Biochemist: A histidine sits on a strand of our target, a CheW-like domain-containing protein, just past a pair of isoleucines. A helical minibinder faces that site.

The target sequence is MAEEQLVVFRLGKEEYAVSITQVKEIIHFKGTTKMPNTPAYMKGIINLRGKVIPVIELAMRFGVGAGCAVDRRVVIVETAGQEVGIVVDEVTEVIRLQEAAIEPVPTMSASNDYVRGIGKDKDRLLIILDLAKLFRKDELEEIQSSHIA

The starting binder is SLLEKFEELYEKFEEKTKGNKEMRKVAKNMKKTVKEMKEDDDDDEEDFEFNLKKYIKFMKQYLEENQ

In silico complex, binder last:
Amino acid sequence: MAEEQLVVFRLGKEEYAVSITQVKEIIHFKGTTKMPNTPAYMKGIINLRGKVIPVIELAMRFGVGAGCAVDRRVVIVETAGQEVGIVVDEVTEVIRLQEAAIEPVPTMSASNDYVRGIGKDKDRLLIILDLAKLFRKDELEEIQSSHIA
Amino acid sequence: SLLEKFEELYEKFEEKTKGNKEMRKVAKNMKKTVKEMKEDDDDDEEDFEFNLKKYIKFMKQYLEENQ
């Protein structure tokens, strides 16, 4: 049975997970430099070791409201050759989950193609995301253009 | 140290990723990230240790599954 390593994080009351292979690093959220004329979920940019990385507030992107967490994290991912940071309320753990424990998304959620499935881990449900599908190519190009100076 | 353990495992891990384009990209990104964190004195030590532990755990599982 193939197992998959997932990084588990929280947005509000819900737990989400992504493949560890999509995650480059995880850092403390210490704020961003806000950019004018960007969508509300575009938190801003950070300077990570000399690289300018756009940061998205994932709770707002999903429409589930901004979290009140005090000690938030930024999960740095790479997709389409670009690094993007996502702000989450907490990164709780890294788990192993059998692929058989991941069930397809119900039909009524088909419009959310970035939801890969629902994972069952012990007594909890995890919303498993495919971050490559969360950011469309034109959306990534807009983010890239907004911080080219 | 965590860094020494990472480096020891990385050599074995990198060899096992040959023939897998996705895993080779993961390997390259991982090594680059660790090098950058090591060279930057302003990085949060807690972040560095957390990421090293994550990388070590991932590489151990990969090596176990691809023996």
């Amino acid at each position: 049975m193939a197992e998959e390593q997932l990084v588990v994080f929280r947005l509000g009351k819900e737990e989400y997970a992504v493949s560890i292979t999509q995650v480059k690093e995880i850092i403390h959220f210490k704020g961003t430099t806000k950019m004018p004329n960007t969508p509300a979920y575009m938190k801003g940019i950070i300077n990570l070791r000399g690289k300018v990385i756009p940061v998205i507030e994932l709770a707002m992107r999903f429409g589930v409201g901004a979290g009140c967490a005090v000690d938030r994290r930024v999960v740095i991912v790479e997709t389409a050759g670009q690094e993007v940071g996502i702000v989450v309320d907490e990164v709780t753990e890294v788990i192993r989950l059998q692929e058989a424990a991941i069930e397809p998304v119900p039909t009524m959620s088909a419009s959310n193609d970035y939801v890969r499935g629902i994972g069952k881990d012990k007594d909890r449900l995890l919303i498993i995301l495919d971050l490559a599908k969360l950011f469309r190519k034109d959306e990534l190009e807009e983010i890239q253009s907004s911080h080219i100076a | 140290s965590l860094l020494e353990k990472f480096e020891e495992l990385y050599e074995k891990f990198e060899e096992k990723t040959k023939g897998n384009k996705e895993m080779r990209k993961v390997a390259k990104n991982m090594k680059k990230t660790v090098k950058e964190m090591k060279e930057d004195d302003d990085d949060d030590e807690e972040d560095f240790e957390f990421n090293l532990k994550k990388y070590i755990k991932f590489m151990k599982q990969y090596l176990e599954e691809n023996q």

Structural biologist: Every structure and binding change we discuss is a computational prediction rather than an observation.

Biochemist: What does Asp40His/Phe58Tyr do? The binder's loop residue Asp40 touches target Arg49, and Phe58, on helix 3, meets target Gln5 and Ile20.

Structural biologist: It is predicted to weaken binding. Those contacts persist and tyrosine adds target Thr21, while binder Asn29 loses its packing against target Lys24. The cause is unclear.

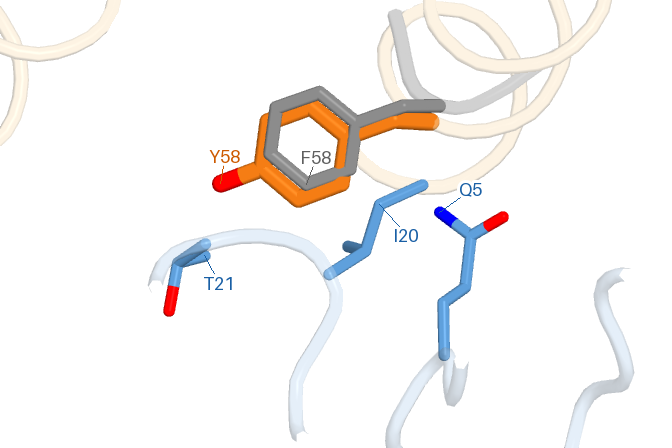
Phe58Tyr by target Gln5, Ile20 and Thr21, with the old side chain gray, the new orange and target residues blue. Only one of the repeated predictions is pictured each time, with dashes for its possible hydrogen bonds; a bond that most other predictions lack is treated as absent in the text.

Biochemist: And Asp47Pro/Lys57Arg, on helix 3? Asp47 touches target Ile27 and hydrogen-bonds to the backbone and side chain of that histidine, His28. Lys57 bonds to target Val94's backbone.

Structural biologist: The predicted effect is strongly negative. No reliable arrangement of the complex emerges; proline may distort the helix besides removing aspartate's bonds.

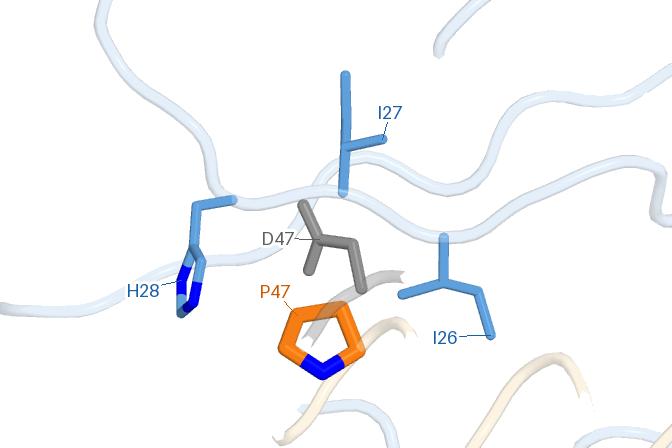
Asp47Pro near target Ile26, Ile27 and His28.

Biochemist: Glu36Leu/Asp47Asn changes that aspartate and a helix 2 glutamate salt-bridged to target Arg49.

Structural biologist: This mutant is predicted to weaken binding. Leucine touches Arg49 without the bridge, and asparagine bonds to target His28 only at its backbone. Either lost charge could matter.

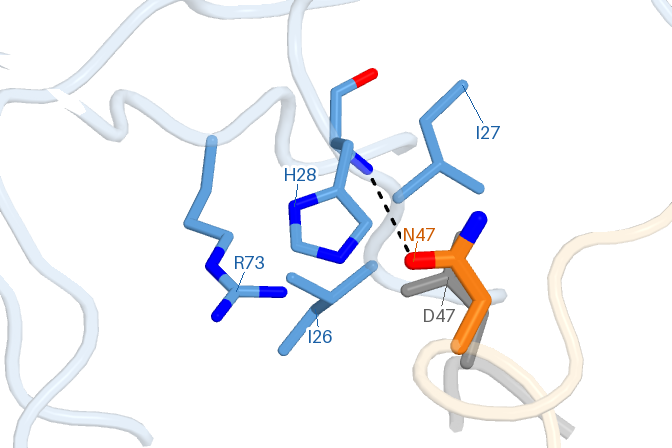
Asp47Asn with target Ile27, His28 and Arg73.

Biochemist: What about Asp47His/Tyr55Trp/Lys57Thr/Phe58Gln? The originals hydrogen-bond to target His28, Lys24, Val94 and Gln5, respectively.

Structural biologist: Binding is predicted to weaken greatly. Of those bonds, only the one to Gln5 survives, so helix 3 probably loses much of its anchoring.

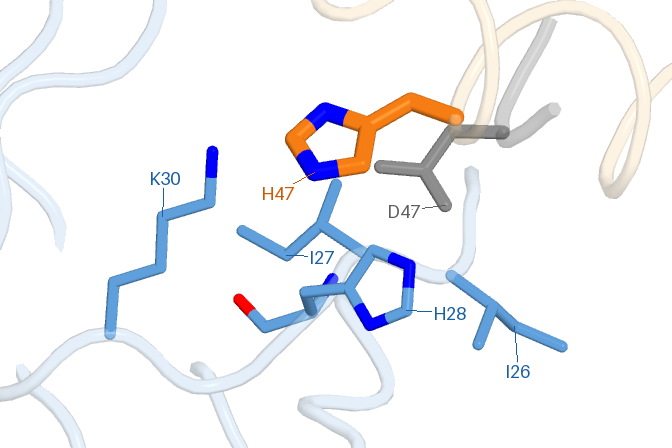
Asp47His beside target Ile27, His28 and Lys30.

Biochemist: Phe58Arg/Gln61Arg replaces that phenylalanine and a helix 3 glutamine touching target Gln5 and Arg96.

Structural biologist: Predicted binding hardly changes, so the start remains our working design. Arg58 meets target Ile20 and Thr21. Arg61 bonds to target Glu3's backbone, perhaps offset by repulsion from Arg96.

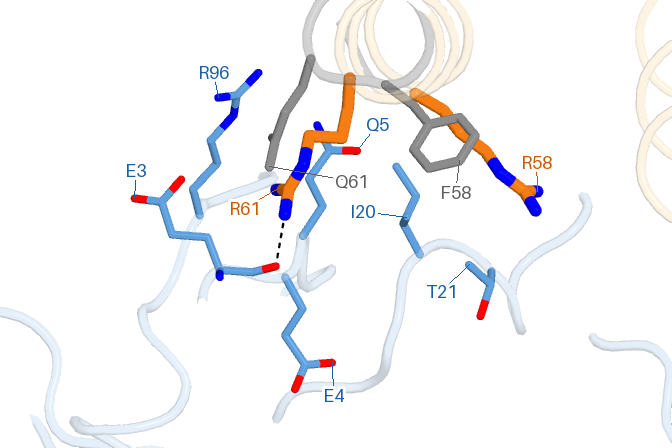
Phe58Arg/Gln61Arg among target Glu3, Gln5, Ile20 and Arg96.

Biochemist: And Phe58Ser/Gln61Phe, at the same positions beside target Gln5?

Structural biologist: That is predicted to strengthen binding and becomes the working design. Serine adds a side-chain hydrogen bond to Gln5, while Phe61 lies across target Gln5, Val94, Ile95 and Arg96. A small polar group and a broad ring plausibly suit these spots, though their contributions aren't separable.

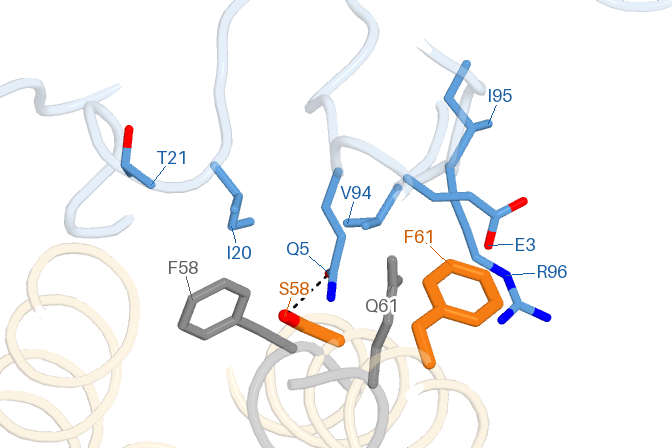
Phe58Ser/Gln61Phe with target Gln5, Val94, Ile95 and Arg96.

Biochemist: How about Lys54Phe/Glu64His, also on helix 3? Lys54 touches target Ile26 and Val94; Glu64 salt-bridges target Arg96.

Structural biologist: The predicted effect is neutral. Phe54 additionally reaches target Val7, Ile20 and Val23, but the bridge and binder Lys57's hydrogen bond disappear, possibly cancelling the nonpolar gain.

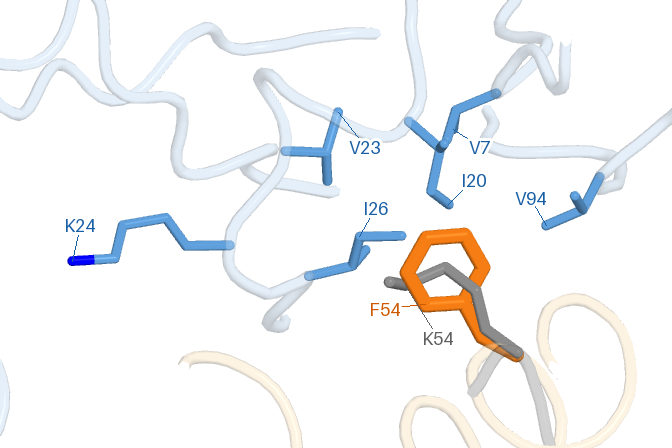
Lys54Phe among target Val7, Ile20, Val23, Ile26 and Val94.

Biochemist: In Asn29Tyr/Glu46Tyr, the helix 2 asparagine bonds to target Lys24's backbone, and the helix 3 glutamate rests against target His28.

Structural biologist: This is predicted to weaken binding sharply. Tyr29 loses that bond, Tyr46 meets target Ile27 and Arg49, and binder Asp47 loses its bonds to His28, suggesting a displaced anchor.

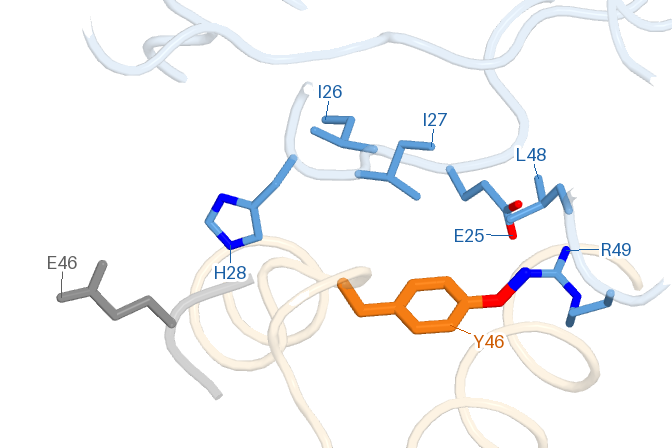
Glu46Tyr near target Ile27, His28 and Arg49, with the old binder overlaid on the new pose.

Biochemist: What of Tyr55Phe/Glu65Ala? Tyr55 bonds to target Lys24's backbone, and Glu65, late in helix 3, sits against the like-charged target Glu3.

Structural biologist: Predicted binding stays level. Both replacements merely graze those partners; relieved repulsion might balance the lost bond, or neither matters much.

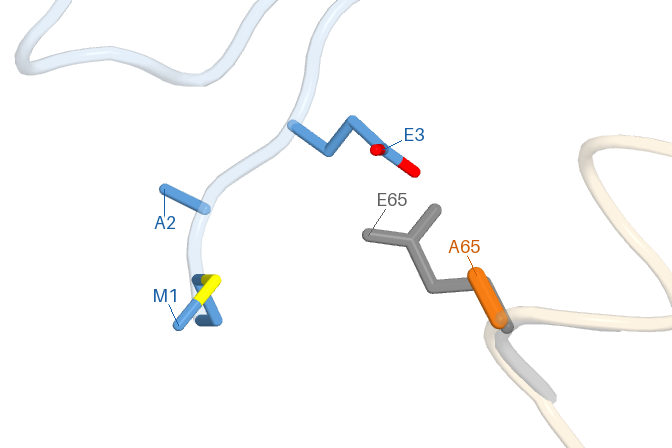
Glu65Ala near target Met1, Ala2 and Glu3.

Biochemist: Tyr55Val/Phe61Tyr changes that tyrosine and the ring covering target Val94 and Ile95.

Structural biologist: The predicted effect is large and negative. Tyr61 keeps the same neighbors, but Val55 and binder Asn29 both lose target Lys24. Since phenylalanine seems tolerated at 55, the missing ring may matter, though the hydroxyl added at 61 could too.

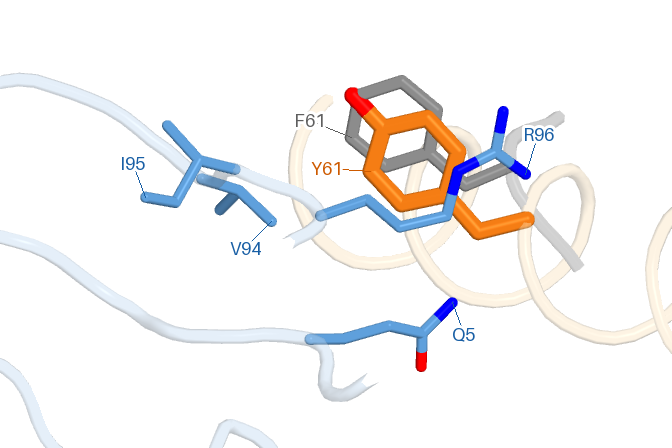
Phe61Tyr against target Gln5, Val94, Ile95 and Arg96.

Biochemist: And Thr33Val/Lys54Val? Thr33, on helix 2, touches target Glu25, while Lys54 still meets target Ile26 and Val94.

Structural biologist: The predicted effect is positive, and both join the working design. Val33 keeps Glu25, Val54 retains only Val94, and binder Lys57's hydrogen bond goes. The contacts don't explain the gain, though sheltering valine from water may cost less than sheltering lysine.

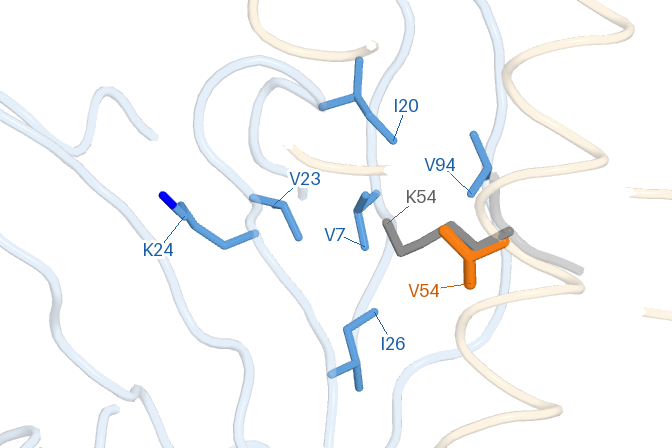
Lys54Val near target Ile20, Ile26 and Val94.

Biochemist: Consider Lys21Arg/Glu46Asp. Lys21, on helix 2, has no lasting target contact; Glu46 touches target His28.

Structural biologist: Binding is predicted to stay about the same, so neither is kept. Arg21 remains unengaged, while Asp46 bonds to His28 and salt-bridges target Arg73, perhaps merely replacing interactions with water.

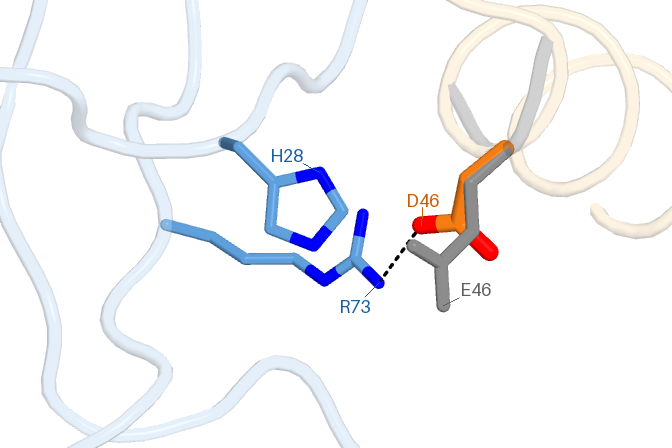
Glu46Asp with target His28 and Arg73.

Biochemist: What about Thr17Val/Met23Trp/Lys32Arg/Asp43Ala? Thr17, on helix 1, lacks steady target contact. On helix 2, Met23 brushes target Gln5 and Thr21, and Lys32 nears target Lys51. The loop's Asp43 salt-bridges target Arg49.

Structural biologist: Together they are predicted to strengthen binding, giving a new working design. Trp23 settles against target Gln5, Ile20 and Thr21, binder Glu22 bonds to Thr21, and binder Lys57 regains its bond. Val17 and Ala43 are unengaged, and Arg32 approaches target Lys24, Arg49 and Lys51. Fuller packing may outweigh that repulsion, but no substitution is isolated.

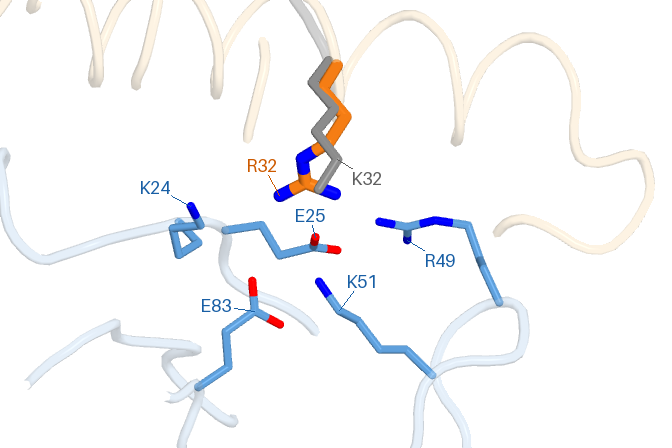
Lys32Arg among target Lys24, Glu25, Arg49 and Lys51.

Biochemist: Ser58Glu/Phe61Lys replaces the serine bonded to target Gln5 and the ring spanning target Val94 to Arg96.

Structural biologist: That is predicted to weaken binding considerably. Glu58 touches only target Ile20, Lys61 only Gln5, and binder Glu64 loses its salt bridge. Flexible, charged chains apparently cannot reproduce the earlier fit.

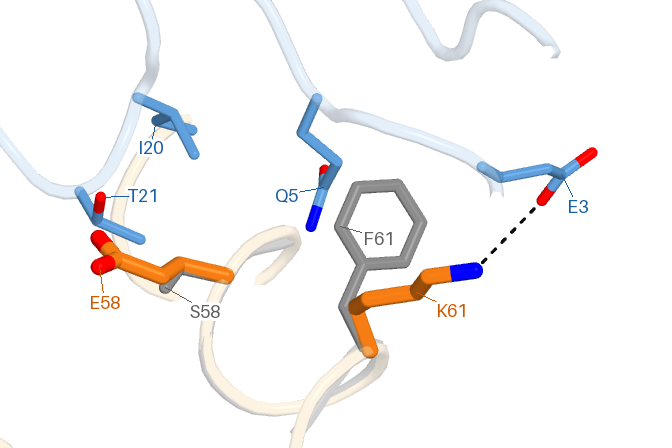
Ser58Glu/Phe61Lys near target Gln5 and Ile20, with the old binder overlaid on the new pose.

Biochemist: And Asn29Trp/Asp44Tyr/Glu64Asp/Glu65Lys? Asn29 bonds to target Lys24, the loop's Asp44 skims target His28 and Lys30, Glu64 pairs with target Arg96, and Glu65 nears target Glu3.

Structural biologist: Here the predicted effect is negative. Trp29 spreads over target Thr21, Gln22, Lys24 and Glu78, and Tyr44 rests on His28 and Lys30. Asp64 and Lys65 make only glancing contact. Added bulk seemingly fails to replace the hydrogen bond and salt bridge.

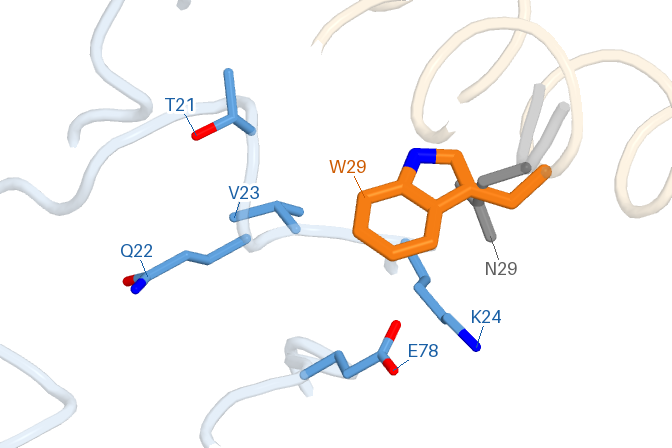
Asn29Trp beside target Thr21, Gln22, Lys24 and Glu78.

Biochemist: How does Tyr55Phe/Glu65Ala fare in this working design, where the originals still face target Lys24 and Glu3?

Structural biologist: The predicted effect is again neutral, and it isn't kept. Both contacts fade, as does binder Lys57's bond. Tyr55's hydroxyl looks dispensable in this pairing.

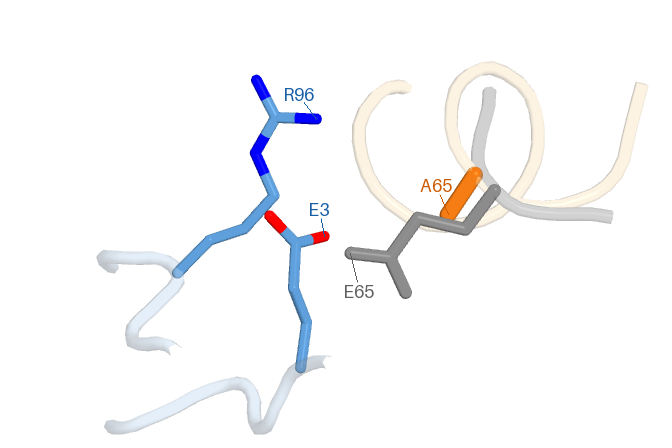
Glu65Ala with target Glu3 and Arg96.

Biochemist: What about Glu22Tyr/Met37Glu, on helix 2? Glu22 bonds to target Thr21; Met37 lightly touches target Glu25, Ile27 and Arg49.

Structural biologist: The mutant is predicted to weaken binding. Tyr22 loses Thr21, and Glu37 bridges to Arg49 but sits near Glu25. The lost bond or that repulsion may outweigh the bridge.

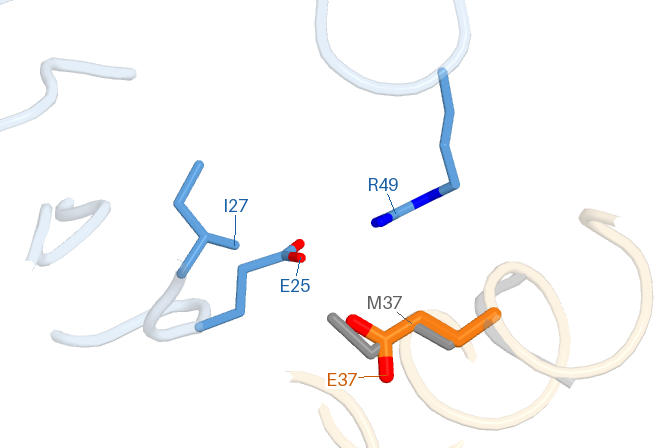
Met37Glu among target Glu25, Ile27 and Arg49.

Biochemist: Which design comes out best overall?

Structural biologist: The one carrying Thr17Val/Met23Trp/Lys32Arg/Thr33Val/Asp43Ala/Lys54Val/Phe58Ser/Gln61Phe. It is predicted to bind far more strongly than the start, with a confidently modelled interface.

Its sequence is SLLEKFEELYEKFEEKVKGNKEWRKVAKNMKRVVKEMKEDDDADEEDFEFNLKVYIKSMKFYLEENQ

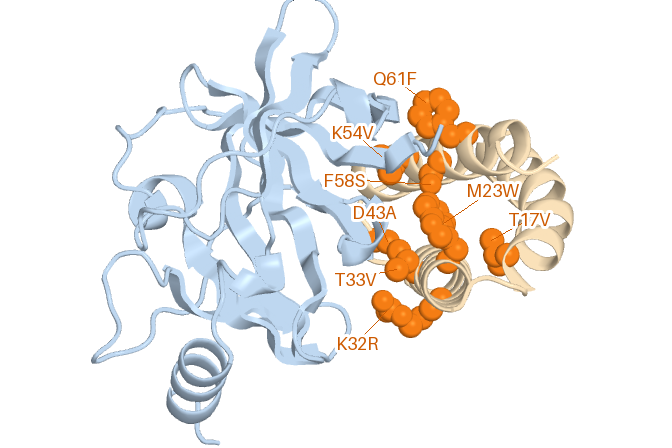
The final complex, target pale blue and binder pale orange, with side chains that differ from the start as orange spheres.

Biochemist: So what does this target want from a binder?

Structural biologist: The predictions favor hydrogen bonds along the target strand from Lys24 to His28, supplied by binder Asn29, Asn51 and especially Asp47, with tyrosine or phenylalanine at 55. Around target Gln5, Ile20 and Val94, they favor a small polar Ser58, aromatic Trp23 and Phe61, and compact Val54. Binder Glu36 and Glu64 complement target Arg49 and Arg96, and binder Glu22 bonds to target Thr21.

They disfavor mutants that replace Asp47, shrink 55 to valine, put glutamate and lysine at 58 and 61, or trade the bonds at 22 and 29 for bulky rings. Since the substitutions come in groups, each preference is an inference, and extra contacts alone don't ensure stronger predicted binding.